Q: The target is the sugar-specific transcriptional regulator TrmB from Nitrososphaeria, possibly just one domain of it: MDENTELTLIKNRPLERIFRNNIARVIDFLIINQQFNFTTAEISKSSEIPLRTVQRIIPQLVQNKIVIENKYKGKMKNYELNRNSKLVEILRLYSIETVNVFIEEALDEKRTRALISNSKLARIHPSTTVN
The starting design is a 94-residue minibinder: SKKEKEAEKAVKRIKKKIKDFKKEIKKRRKKKQSKEERVKLNEKFFELFIETRSISAIYGLSEEAKSDLAGLMKELEEELKKLGNNKVLFDLFN
Where do they meet?

A: The binder's second helix supplies most contacts. Its K35, R38 and V39 gather around the target's F36 loop, while F46, I50 and R53 reach the target's helices at I32, V99 and N100. All structures and binding effects here are computed, not measured in a laboratory.

Q: Take that as the template, meaning the best design so far. What about R to K at position 53, A to L at 57 and L to M at 92?

A: Predicted binding is about the same. K53 preserves the hydrogen bond to target N100 and L57 settles against I103, but M92 gives up target L93 and I96.

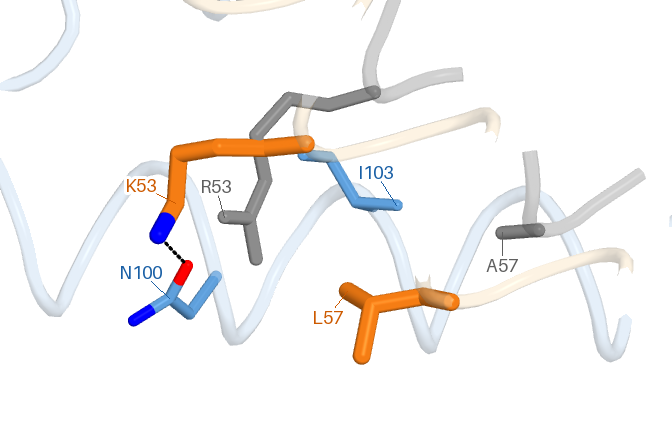
R to K at 53 and A to L at 57 beside N100 and I103, with old side chains gray, new ones orange and target residues blue. Throughout, dashed lines are the polar contacts of just the one model drawn; the text follows the consensus of the predictions, so the two can differ.

Q: F to Y at position 46, with I to V at 58?

A: Predicted stability hardly changes. Y46 retains target I32 but loses K11 and P14, while V58 rests on target L107.

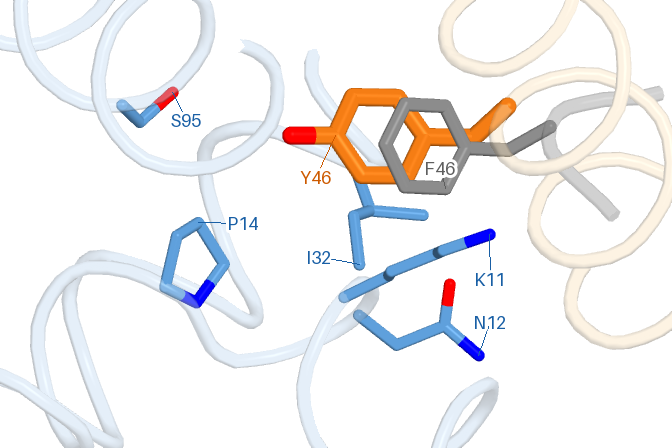
F to Y at 46, near target K11, P14 and I32.

Q: E to P at position 4, and L to T at 89?

A: Predicted binding holds level. Position 4 has no lasting target contact either way. T89 loses leucine's contact with target I96, which seems dispensable.

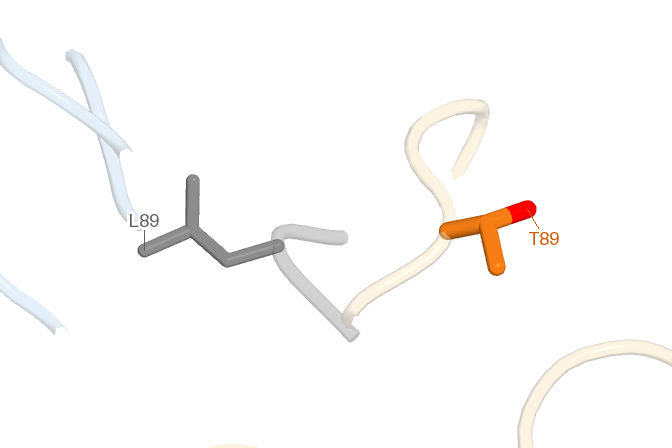
L to T at 89, with the old binder overlaid on the new pose.

Q: V to Y at position 11, and K to Q at 87?

A: Predicted binding is stronger, so this mutant becomes the template. Binder Y11 makes no steady target contact. Q87 loses a backbone hydrogen bond to target Q34 but removes a positive charge near target R83, possibly easing repulsion. Binder V39 also gains target F29. Neither substitution is tested alone.

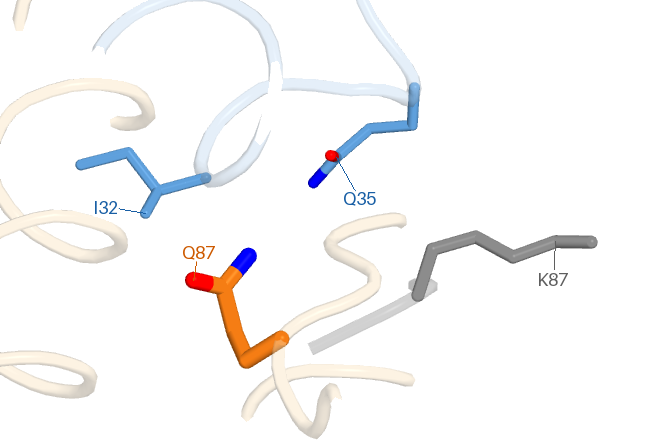
K to Q at 87 near target I32 and Q35, with the old binder overlaid on the new pose.

Q: N to E at position 85, and N to Q at 86?

A: The complex is predicted to be about as stable, although the pose moves. Both residues lose touch with target Q35, and binder V39 leaves target F36. The contacts don't explain the tolerance.

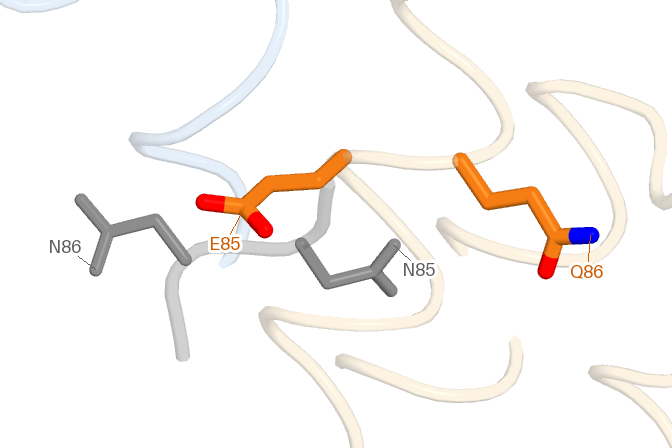
N to E at 85 and N to Q at 86, with the old binder overlaid on the new pose.

Q: V to M at position 39, R to K at 53 and N to L at 85?

A: Together they are predicted to stabilize the complex greatly, and all enter the template. M39 meets the same target residues as valine, F29, N33, F36 and F38, but its longer, flexible chain may fit them better. L85 lies against target Q35 and F36, which asparagine only grazed. K53 adds target V99, and binder N42 and N86 gain hydrogen bonds to Q35 and Q34, respectively. The credit cannot be divided.

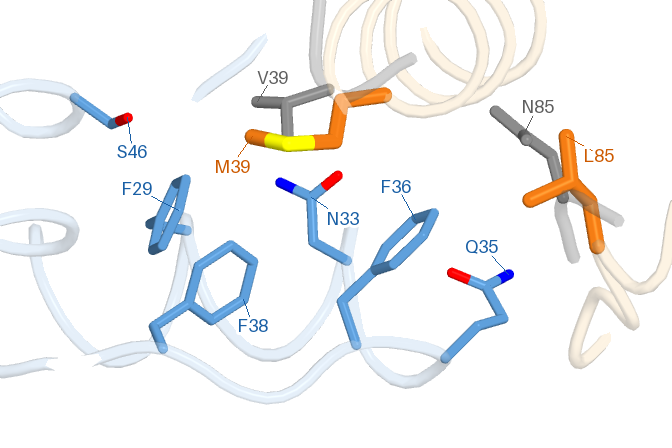
V to M at 39 and N to L at 85, around target F29, N33, Q35, F36 and F38.

Q: K to P at position 35, E to I at 43 and E to L at 47?

A: Predicted binding is far weaker, with no reliable pose. Binder K35 had lain against target F36 and F38, bonded to N37's backbone and formed a salt bridge with E42. Proline cannot supply those polar bonds, nor can leucine replace binder E47's hydrogen bond to target N12.

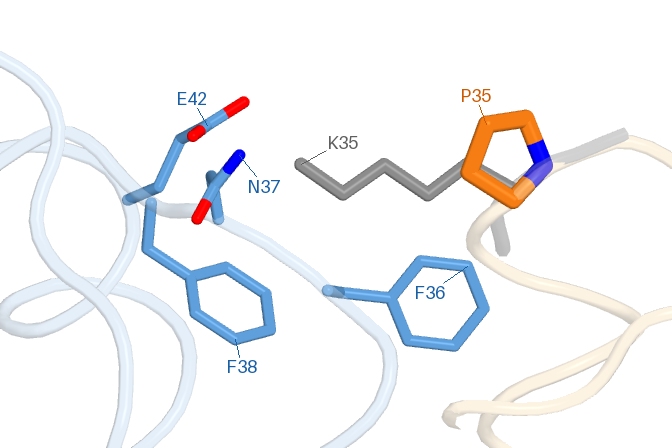
K to P at 35, overlaid on the template's pose near target F36, N37, F38 and E42.

Q: K to S at position 35, with F to L at 49?

A: This pair is predicted to destabilize the complex severely, and the binder cannot be placed confidently. Serine is short and uncharged, so it cannot replace the salt bridge to target E42. The ring that covered target I96 is also gone.

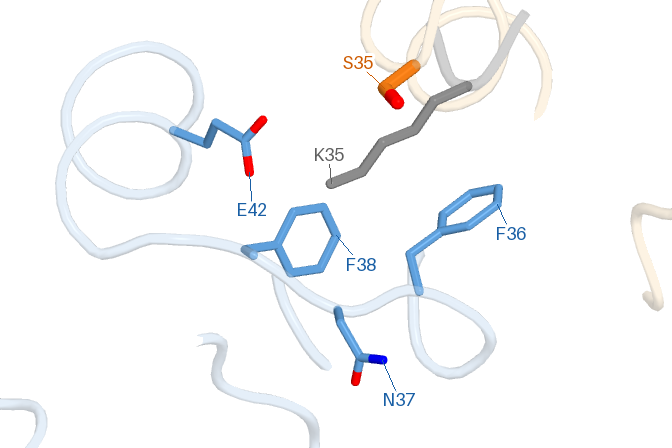
K to S at 35, near target F36, N37, F38 and E42.

Q: F to Y at position 46, K to P at 53 and L to I at 85?

A: Predicted binding is much weaker, and the pose shifts. Y46 bonds to target K11's backbone but leaves P14, and I85 loses target F36. P53 abandons target V99, I103 and N100. Since tyrosine was tolerated earlier, the helix-disrupting proline is a likelier cause.

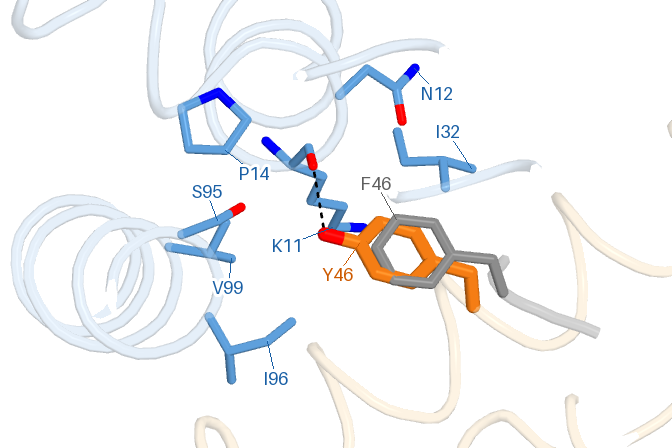
F to Y at 46, near target K11, N12, P14 and I32.

Q: M to N at position 39, and F to D at 90?

A: They are predicted to destabilize the complex greatly, leaving its arrangement uncertain. M39 had nestled among the target's aromatic rings, and F90 against target R92, L93 and I96. Small polar replacements probably suit neither largely nonpolar patch.

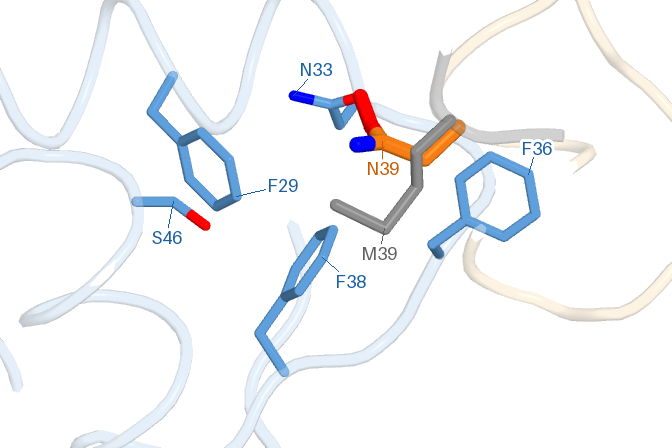
M to N at 39, among target F29, N33, F36 and F38.

Q: M to N at position 39, F to R at 46 and L to Q at 85?

A: Predicted binding is far weaker, with no dependable pose. Three hydrophobic contacts turn polar at once, and arginine's charge probably fits poorly where phenylalanine covered target P14 and I32.

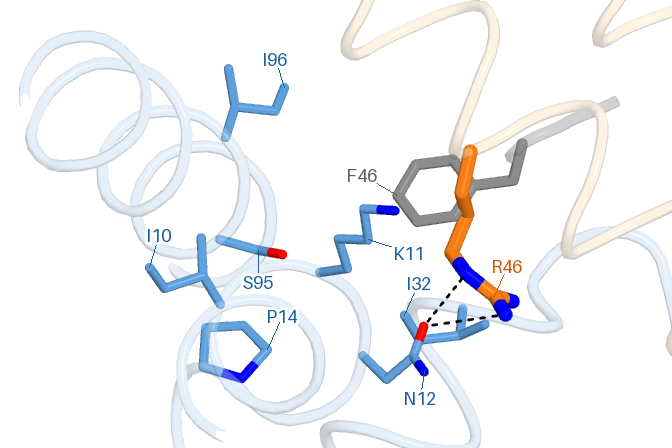
F to R at 46, near target K11, P14 and I32.

Q: I to K at position 50, Q to A at 87 and F to M at 90?

A: The mutant is predicted to be much less stable as a complex. K50 keeps target V99 and adds backbone hydrogen bonds to I10 and K11, while A87 remains peripheral. However, M90 loses the ring's contacts, and binder M39 and N42 leave target N33. The new bonds apparently fail to compensate.

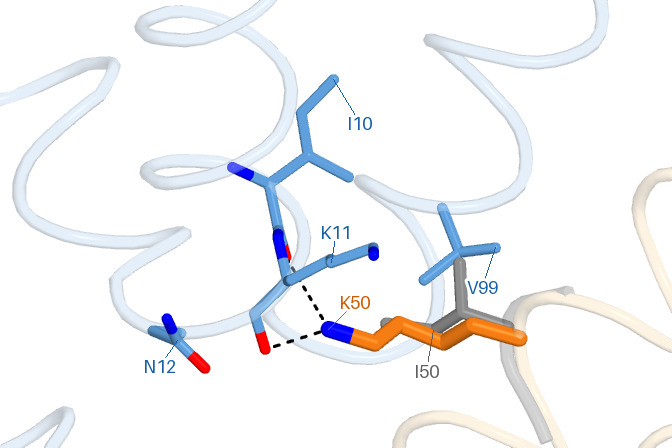
I to K at 50, near target I10, K11 and V99.

Q: R to E at position 38, M to W at 39 and L to W at 85?

A: Predicted binding becomes far weaker, and the binder shifts. E38 still touches target F36. W39 trades target N33 for E42 and S46, while W85 only brushes Q35. The bulky rings may push the helix aside, as binder N42 loses its bond to target I32's backbone.

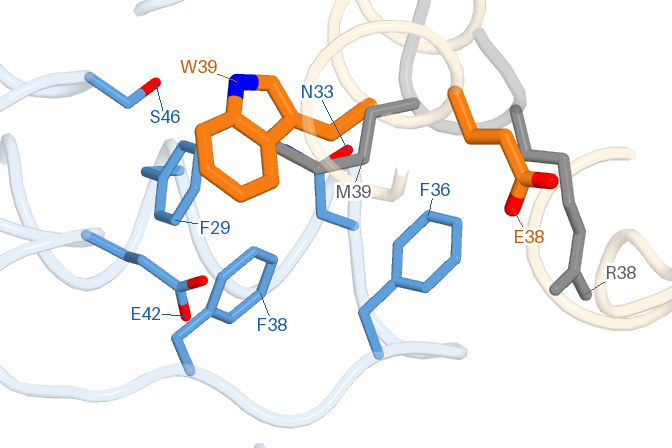
M to W at 39 and R to E at 38, near target F29, F36, F38 and E42.

Q: M to L at position 39, E to R at 47 and F to W at 90?

A: These are predicted to destabilize the complex sharply. L39 misses target F29, R47 touches target N12 without the hydrogen bond, and W90 barely reaches target L93. Shape seems to matter as well as hydrophobicity.

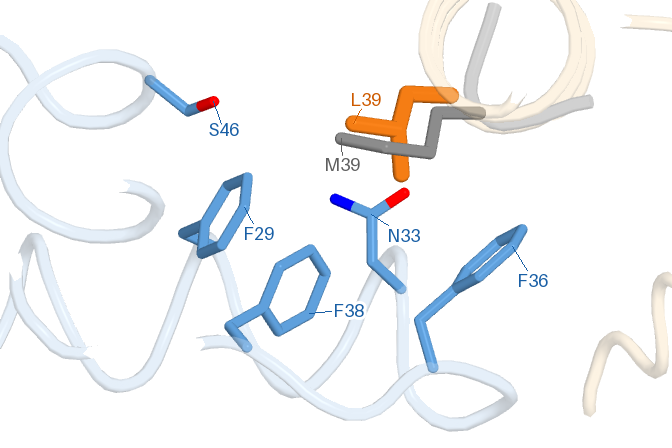
M to L at 39, among target F29, N33, F36 and F38.

Q: I to V at position 50, and Q to M at 87?

A: Predicted binding is weaker. V50 keeps target V99 and adds K11, but M87 loses its faint contacts. Binder L85 and N86 also lose links to target Q35 and Q34, so a loosened loop may be responsible.

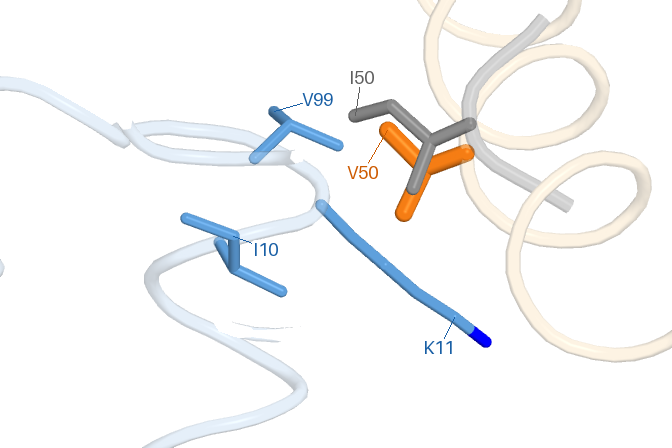
I to V at 50, near target I10, K11 and V99.

Q: R to K at position 38, K to V at 40 and A to V at 57?

A: The trio is predicted to stabilize the complex and joins the template. K38 stays on target F36, and V40 has no steady target contact. V57 presses against target I103, which alanine only skimmed. That may help, but leucine also reached it in a mutant with no predicted gain, and here binder K53 and F90 lose target V99 and I96.

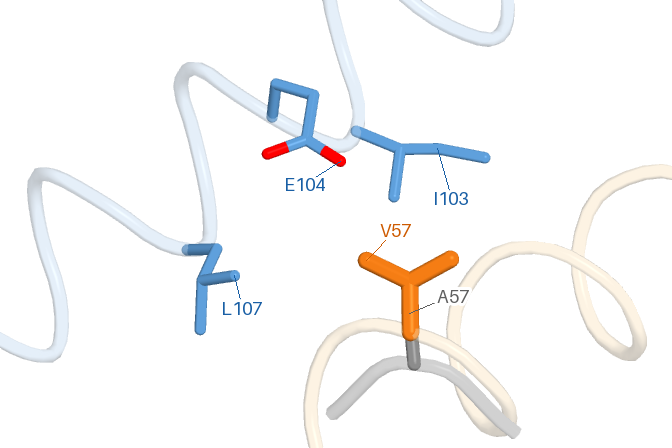
A to V at 57, near target I103, E104 and L107.

Q: K to E at position 3, and S to H at 54?

A: Predicted binding is essentially unchanged. Position 3 stays off the interface, H54 touches target I103 as serine did, and binder I58 gains a backbone hydrogen bond to target K110.

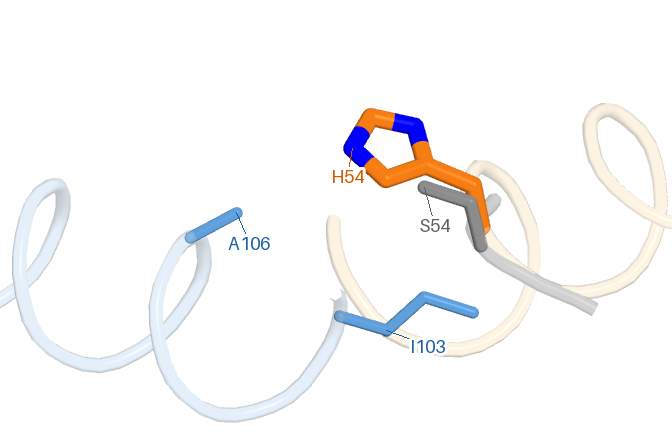
S to H at 54, near target I103 and A106.

Q: S to H at position 54, with E to D at 77?

A: Predicted binding is weaker. H54 still meets target I103, and position 77 has no steady target contact, yet binder L85 and N86 lose links to target Q35 and Q34. The substituted residues' contacts don't explain this.

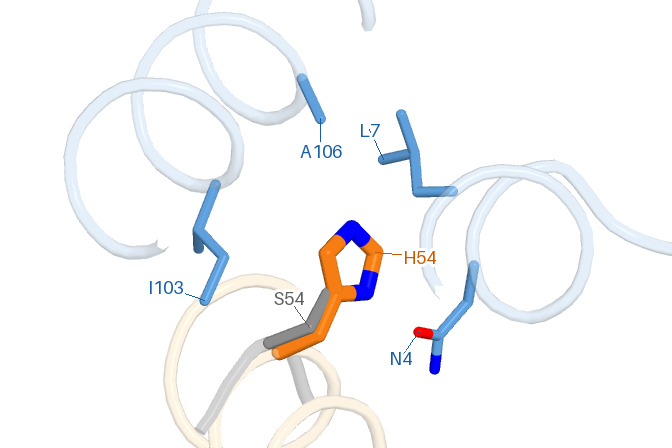
S to H at 54, near target L7, I103 and A106.

Q: Which design is best overall?

A: The template carrying Y11, K38, M39, V40, K53, V57, L85 and Q87. Its predicted binding is far stronger than the start's, with a confidently modelled interface: SKKEKEAEKAYKRIKKKIKDFKKEIKKRRKKKQSKEEKMVLNEKFFELFIETKSISVIYGLSEEAKSDLAGLMKELEEELKKLGLNQVLFDLFN

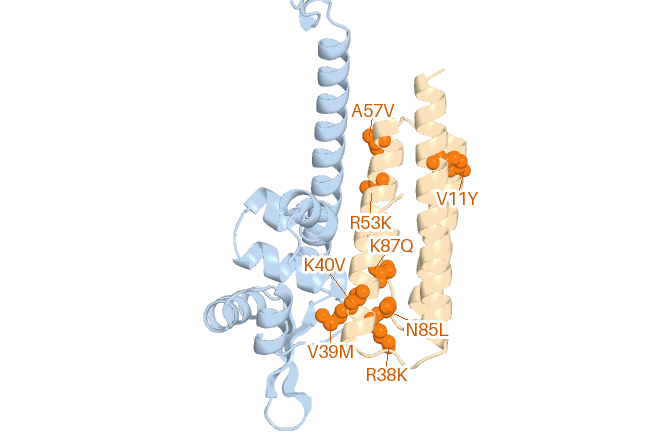
The final complex, target pale blue and binder pale orange, with changed side chains as orange spheres.

Q: What does this target want from a binder?

A: Substitutions came in groups, so individual preferences are inferences. Around the target's F36 loop, the predictions favor lysine at binder position 35 to pair with E42, flexible methionine at 39 among the aromatic rings, asparagine at 42 for hydrogen bonds, and leucine at 85.

Along the target's helices, they favor an aromatic ring at binder position 46 over I32, glutamate at 47 for N12, isoleucine at 50 on V99, lysine or arginine at 53 for N100, and valine at 57 on I103. They also favor keeping phenylalanine at 90 and an uncharged glutamine at 87.

They argue against losing the lysine at 35, putting proline in the contact helix, crowding 39 and 85 with tryptophan, or making the main hydrophobic contacts polar.